# Binder substitutions against a putative Hyphomonas lipoprotein

Target sequence: MNALKLSLATLGLSLLVAGCGGGDARESDAPGAQPATAQGTPKVPEPEAKREWGDCDLFTREELTDAFGGHLTFGDLSGYRGRGSSCTVTVQGYEGEFILQAESRKAFENRRETYKEYVRQGSAKMEDVGVGVEGYVINNAQVIAIDAEGRAINVALQLFVFGDDLPMSPEQVSIGVQTIAQKALDRL

Starting minibinder, 68 residues: MTELEKEVVALAMKLHGLSLEEIVEVREKRHEGKRYFEVRTVDRFAYFFVYHRGRLRYVINPAFGDPQ

This is the structural model for those sequences.
Amino acid sequence: MNALKLSLATLGLSLLVAGCGGGDARESDAPGAQPATAQGTPKVPEPEAKREWGDCDLFTREELTDAFGGHLTFGDLSGYRGRGSSCTVTVQGYEGEFILQAESRKAFENRRETYKEYVRQGSAKMEDVGVGVEGYVINNAQVIAIDAEGRAINVALQLFVFGDDLPMSPEQVSIGVQTIAQKALDRL
Amino acid sequence: MTELEKEVVALAMKLHGLSLEEIVEVREKRHEGKRYFEVRTVDRFAYFFVYHRGRLRYVINPAFGDPQ
Repeated sequence: MNALKLSLATLGLSLLVAGCGGGDARESDAPGAQPATAQGTPKVPEPEAKREWGDCDLFTREELTDAFGGHLTFGDLSGYRGRGSSCTVTVQGYEGEFILQAESRKAFENRRETYKEYVRQGSAKMEDVGVGVEGYVINNAQVIAIDAEGRAINVALQLFVFGDDLPMSPEQVSIGVQTIAQKALDRL
Repeated sequence: MTELEKEVVALAMKLHGLSLEEIVEVREKRHEGKRYFEVRTVDRFAYFFVYHRGRLRYVINPAFGDPQ
């Protein structure tokens, strides 16, 4: 019952329920917790633009390109909405993605305390930054921040690269993630 | 799943408050005598770890040279 087996079991369950057949809550392919089948008259208004793309409505690819000084070429935005939400964007020539997530106050607080512990252990660098009412850059590549209404954001450039394969200094990456974090936070 | 991968998953769950259901994949890449692990979650965020000289540590992003 390991994460890899859970992934394989998920694939197996997907195969078993590829026709959206019997199972548990997953068989409700529309809103899973909804008791009644939504049919006939469209009860739900047209999808909100921000929600159709997960968190991808919070920035544009042009804004992302500009935030990183034009040094990176970004692919298509890919939104996710489920138990949490995100927007991911591939980076040409690299393994990994840019990721942005709108998060709860509790998620922000959990990340903050975890990263403070990593700093205490010498495993991370964390700097206060002027994003939101409380914001931090972690190792130049990630921003966590929260606004006055308790709406939070987690933004990271998560590339699986080594050495000097990236055409940007850590400082330039830090500025990029902060820029996008503030823009997205303003649009929550 | 290997014993080390089980340790990586357990550490990710403990440190980041993840449930087992939130973890969809663990990947490993070797670089310069170290073993790096990526724990991917259902909302597509990833957590990275490094195993070196018998110690497993959280890292933020391998690209920027973690504190060793």

The target was a putative lipoprotein from Hyphomonas, possibly a single domain of it. The site spanned strands carrying Y80, E97, I99 and Q158, a helix presenting Y115 and Y118, and loops bearing E95, I138, F160 and F162. The binder met it with a helix, four strands and their adjoining loops.

All structures and binding outcomes here were computed, and none was measured in an assay. Each mutant was compared with the template, meaning the best design up to that point.

## The F160–F162 loop, the neighbouring strands and the binder's N-terminus

The Y36E mutant's affinity was estimated to be lower than the template's. Y36, on the binder's second strand, had rested against target F160 and F162. The mutant could not be placed with confidence, so its contacts were unknown, but a charged carboxylate was probably a poor replacement for a ring between hydrophobic side chains.

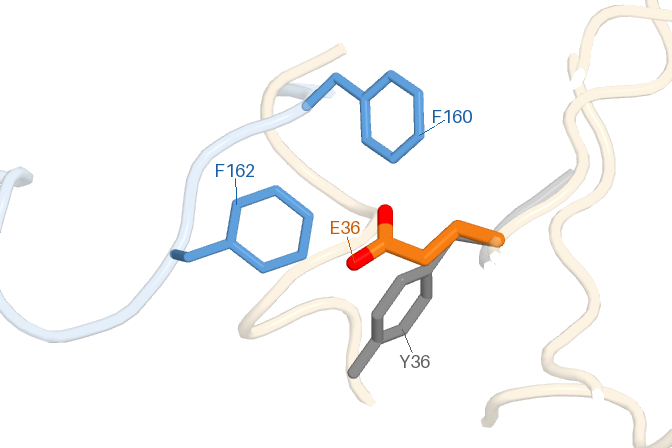
Y36E beside target F160 and F162, with the mutant laid onto the template's pose, the old side chain gray, the new one orange and target residues blue. Only one of the repeated predictions is pictured each time, with dashes for its possible hydrogen bonds; the discussion ignores those that don't recur across predictions.

For N61Q, the model expected binding to fall. N61, in the binder's C-terminal loop, had made a hydrogen bond to the backbone of target L157. Glutamine offered the same amide on a longer arm and may have overshot that partner, although no reliable pose emerged to confirm it.

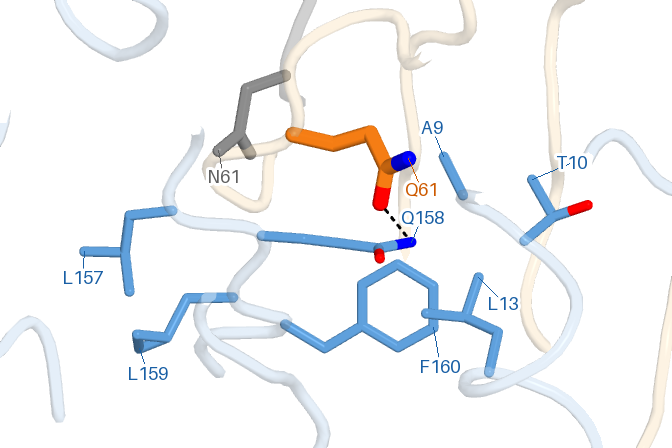
N61Q with target residues including L157, Q158, L159 and F160.

Introducing H31W brought a predicted decline in binding. H31, on the binder's first strand, had lain against target F162, whereas the mutant's placement was uncertain. The position may have favored a compact ring over the much larger indole.

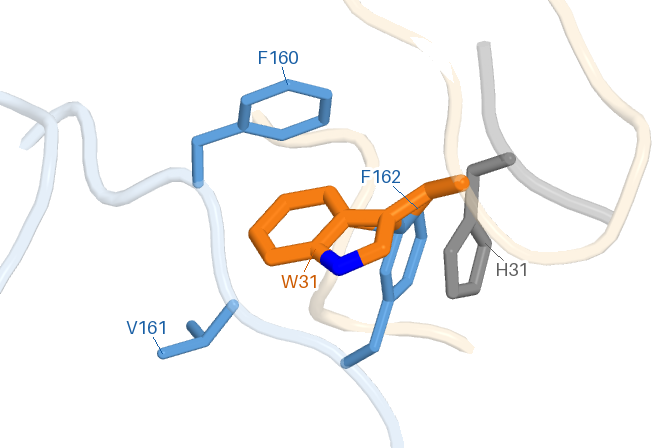
H31W near target F160, V161 and F162.

Computed against the template, A63V was unfavorable for binding. Binder loop residue A63 had both touched target V161 and formed a backbone-to-backbone hydrogen bond with it. With the main chains so close, a branched side chain plausibly did not fit, though the mutant gave no trustworthy pose.

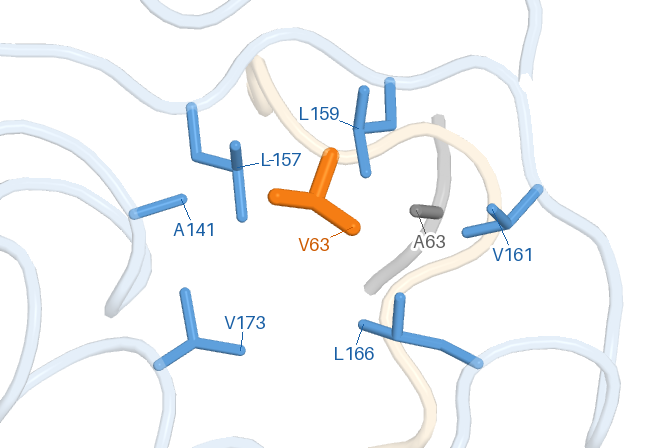
A63V among target A141, L157, L159, V161, L166 and V173.

The affinity of F45E was estimated to be below the template's. F45, on the binder's third strand, had nestled among target I99, R111, Q142, N154 and Q158, and the mutant was not docked convincingly. Despite its polar lining, this patch seemed to suit a phenyl ring better than a charge that would be costly to bury.

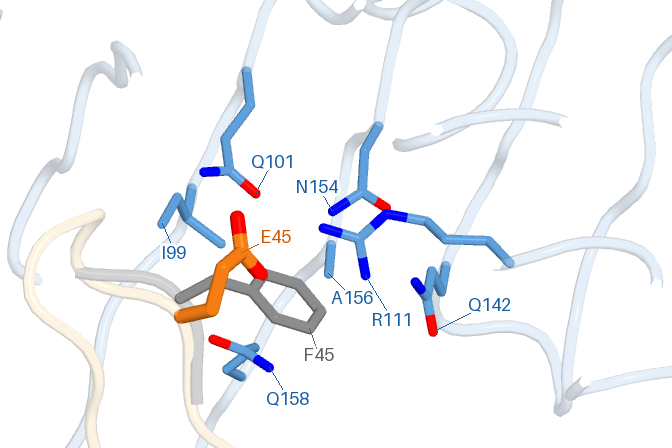
F45E laid onto the template's pose, with target I99, Q101, R111, Q142, N154, A156 and Q158.

With P62Q, binding was expected to weaken. Binder P62 had sat against target F160 and F162, and no dependable pose was found after its replacement. Proline probably supplied both a nonpolar surface and a stiffened loop, which a flexible, polar glutamine would not.

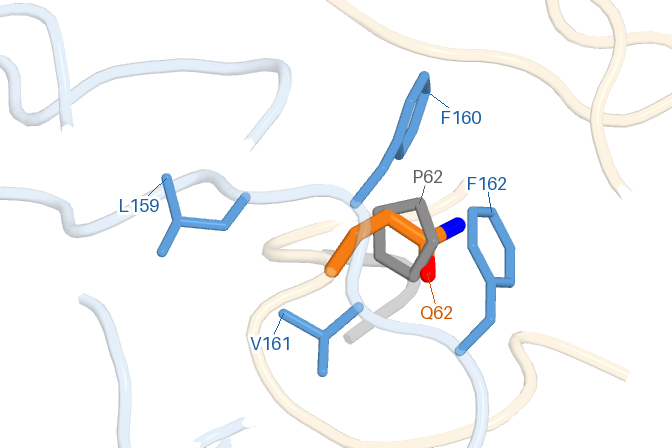
P62Q alongside target L159, F160, V161 and F162.

Introducing M1V led to a drop in predicted binding. M1, at the binder's N-terminus, had made no consistent contact with the target, yet this mutant also lacked a credible pose. The contacts did not explain the result. The starting pose may simply have been fragile, which made the preceding chemical explanations tentative.

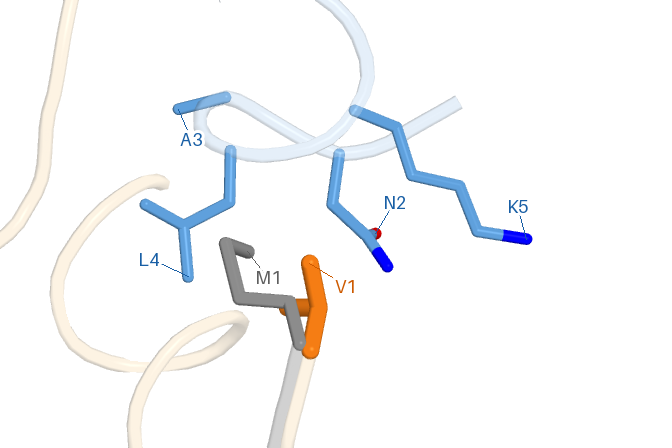
M1V laid onto the template's pose, with target N2, A3, L4 and K5.

## The target helix at Y115 and Y118

Set against the template, Y58F came out positive for computed binding, and it became the new template. On the binder's fourth strand, both the tyrosine and the phenylalanine lay against target Y115 and Y118. The partners did not change, so the contacts alone did not account for the gain. The hydroxyl had shown no hydrogen bond to the target, and removing it may have lowered the cost of burying the ring.

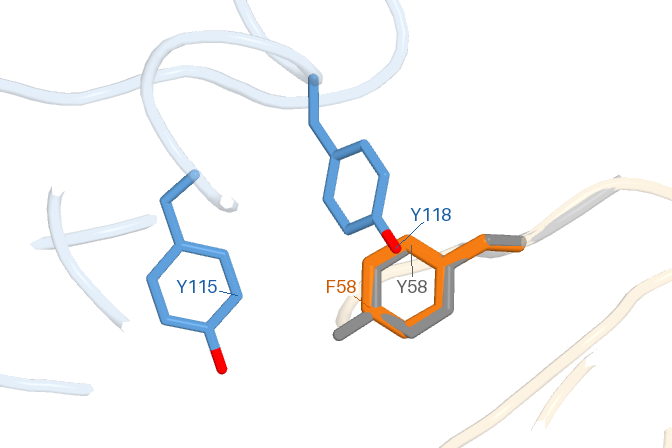
Y58F with target Y115 and Y118, the earlier binder laid onto the new pose.

The affinity of H16V was estimated to be far lower than the template's. H16, in the binder's helix, had leaned on target Y118 and, in the starting design, had also formed a hydrogen bond to it. The mutant could not be positioned reliably. Valine had neither a flat ring nor a polar group, and its β-branching suited a helix poorly, so several effects may have combined.

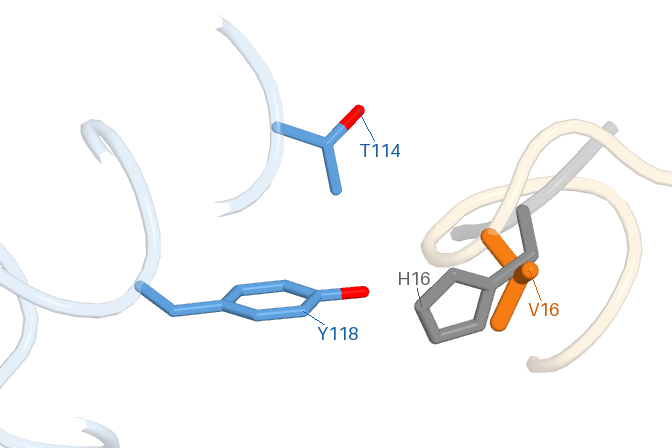
H16V near target T114 and Y118.

For I60V, the model expected binding to rise, and the substitution joined Y58F in the template. Binder loop residue I60 had touched target Y115, I138 and N139. Valine kept I138 and N139 but no longer reached Y115, while neighbouring binder N61 gained contact with target A141. Trimming one carbon may have let the loop settle more comfortably while staying hydrophobic.

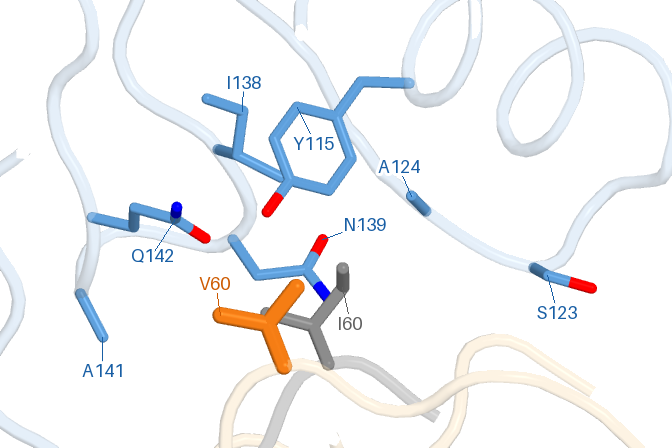
I60V with target residues including Y115, I138, N139 and A141.

## The target's strands and the E95 and F162 loops

Introducing F45W produced a decline in predicted binding. In this template, binder F45 lay against target I99, Q101, N154 and Q158. Tryptophan kept all of these, reached A156 and added a hydrogen bond to Q101, but the binder shifted. Binder R27 gained contact with target F160, R44 a salt bridge to target E97, and F58 a backbone hydrogen bond to target S123. However, binder L15 and H16 both lost their hold on target Y118. The larger ring appeared to buy local contacts at the expense of the helix interface.

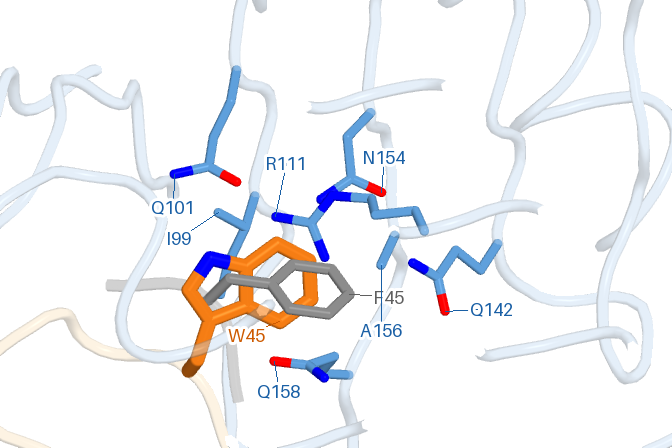
F45W among target I99, Q101, R111, Q142, N154, A156 and Q158.

The computed comparison of H31Y with the template was negative for binding. Like histidine, tyrosine touched target F162. Elsewhere, binder D43 picked up target G84, while binder A63 stopped packing against target V161. Together with H31W, this suggested that bigger aromatics brought no advantage here and might disturb the fit along the target loop.

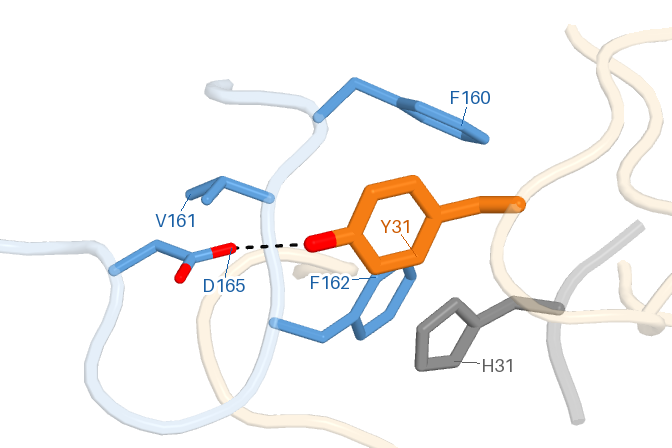
H31Y with target F160, V161, F162 and D165.

The E38R mutant's affinity was estimated to be higher than the template's, and the substitution was carried forward with Y58F and I60V. E38, on the binder's second strand, had made no lasting target contact. Arginine formed a salt bridge with target E95 and lay against F160. Binder R27 also gained target F160, V60 gained target Y115, and F64 gained target N140. Reversing the charge probably turned a repulsion near E95 into an attraction, with the long side chain also covering the adjacent ring.

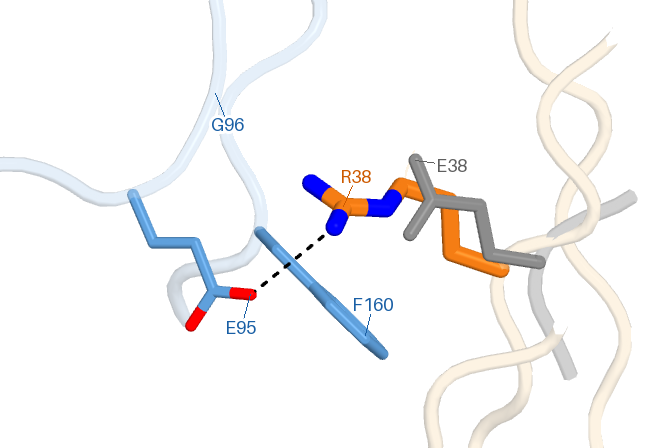
E38R beside target E95, G96 and F160.

For R44N, the model expected binding to hold, and the template was kept. R44, on the binder's third strand, had made hydrogen bonds to target S78 and T88 and rested on Y80 and T88. Asparagine still touched T88 but took target S86 as its hydrogen-bond partner. Binder F45 lost target N154, and V60 lost target Y115. This polar patch apparently accepted either arrangement without needing the positive charge.

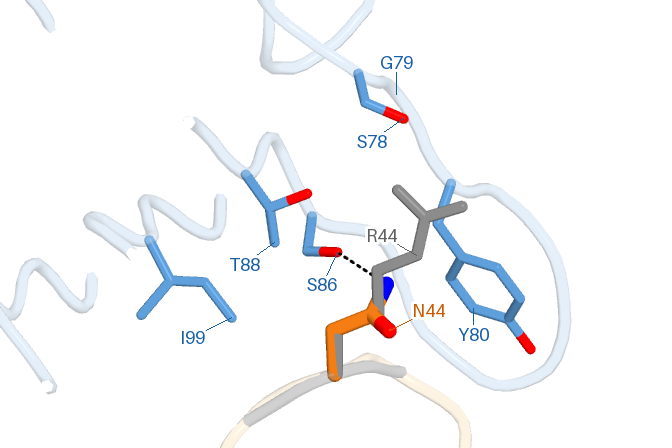
R44N with target S78, G79, Y80, S86, T88 and I99.

Introducing F45W again, now with R38 in the template, lowered predicted binding. Compared with phenylalanine, the indole kept target I99, N154 and Q158, gained Q142 and A156, and left Q101. The binder moved once more: its E22 formed a salt bridge with target R83, its F58 backbone bonded to target S123, and its V60 touched target Y118. In exchange, binder R40 lost its salt bridge to target E97, and binder D43 lost its hydrogen bonds to target S86 and Q101. In both backgrounds, tryptophan seemed too large to fit without displacing other contacts.

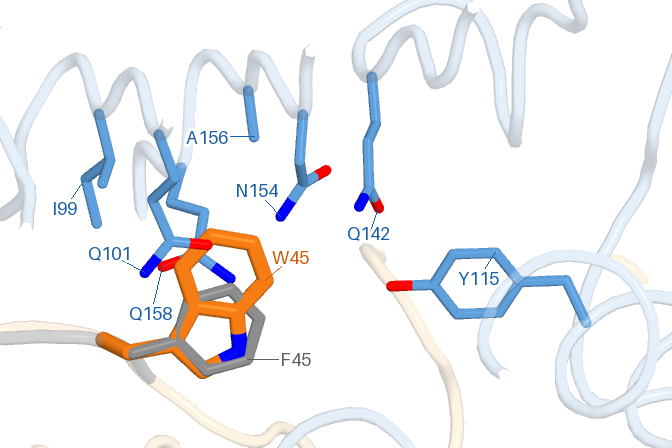
F45W with target I99, Q101, Y115, Q142, N154, A156 and Q158, the earlier binder laid onto the new pose.

## The binder's helix and tail

Computed against the template, A10K was neutral for binding and was not adopted. Neither alanine nor lysine at this position in the binder's helix made a persistent target contact, which fitted the lack of effect.

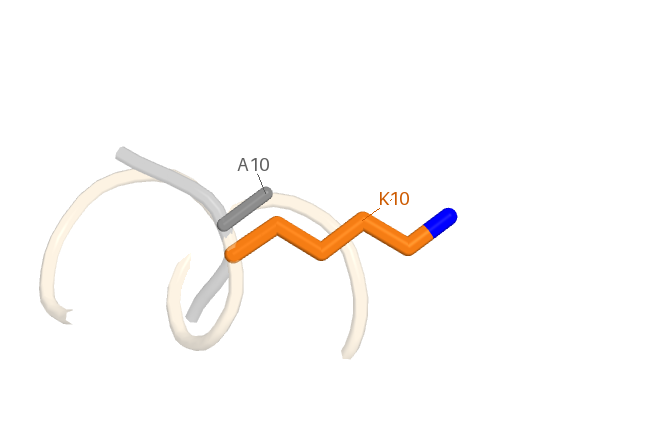
A10K, with no target residue close enough to be drawn.

The affinity of Q68N was estimated to be close to the template's, and the template stayed unchanged. Q68, at the binder's C-terminus, had only grazed target G122. Asparagine made hydrogen bonds to the G122 backbone and to target S123, while binder F45 lost target N154 and F64 lost target N140. Bonds from a presumably mobile tail may have been worth little, or were offset by those losses.

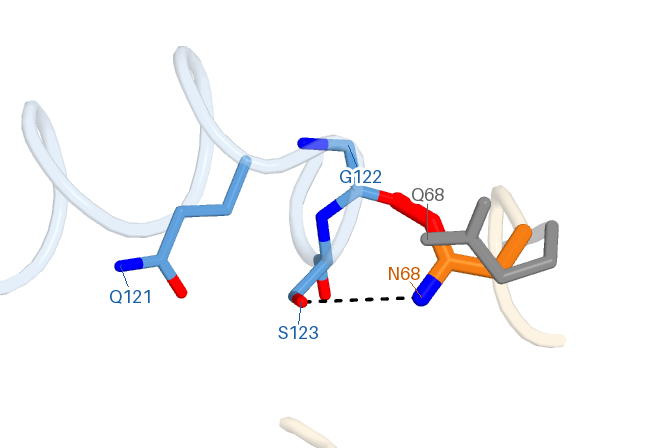
Q68N near target Q121, G122 and S123.

## The resulting interface

The best design combined Y58F, I60V and E38R. It was predicted to bind far better than the starting design, with a confidently modelled interface.

Final sequence: MTELEKEVVALAMKLHGLSLEEIVEVREKRHEGKRYFRVRTVDRFAYFFVYHRGRLRFVVNPAFGDPQ

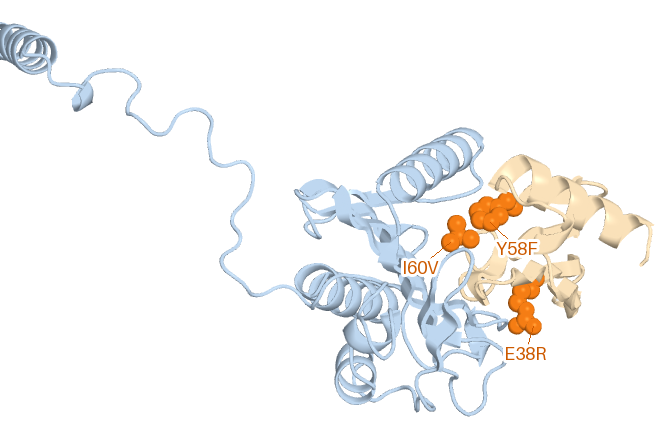
The whole final complex, with the target pale blue, the binder pale orange and the side chains that differ from the start as orange spheres.

The predictions favored covering the target's exposed aromatics with closely fitting side chains. Target Y115 and Y118 took a phenylalanine at binder position 58, with H16 and L15 also against Y118, and a small hydrophobic valine suited binder position 60 beside target I138. Target F160 and F162 were covered by binder Y36 and P62, with H31 on F162 and a small A63 pairing its backbone with target V161. On the target's strands, binder position 45 did best with phenylalanine.

The modelled interface also favored positive charge facing the target's acidic residues. Binder R27, K29 and R38 met target E95, and R40 met target E97, although only position 38 was tested. Binder D43, F48 and F64 also lay in the interface but were never varied, while positions 10, 44 and 68 tolerated the substitutions tried.

The predictions argued against acidic residues at binder positions 36, 38 and 45, larger rings at 31 and 45, and above all valine at 16. More tentatively, they disfavored lengthening N61, replacing P62 with glutamine or enlarging A63. Extra local contacts were not enough to raise predicted affinity when they came with a shifted binder and lost contacts elsewhere.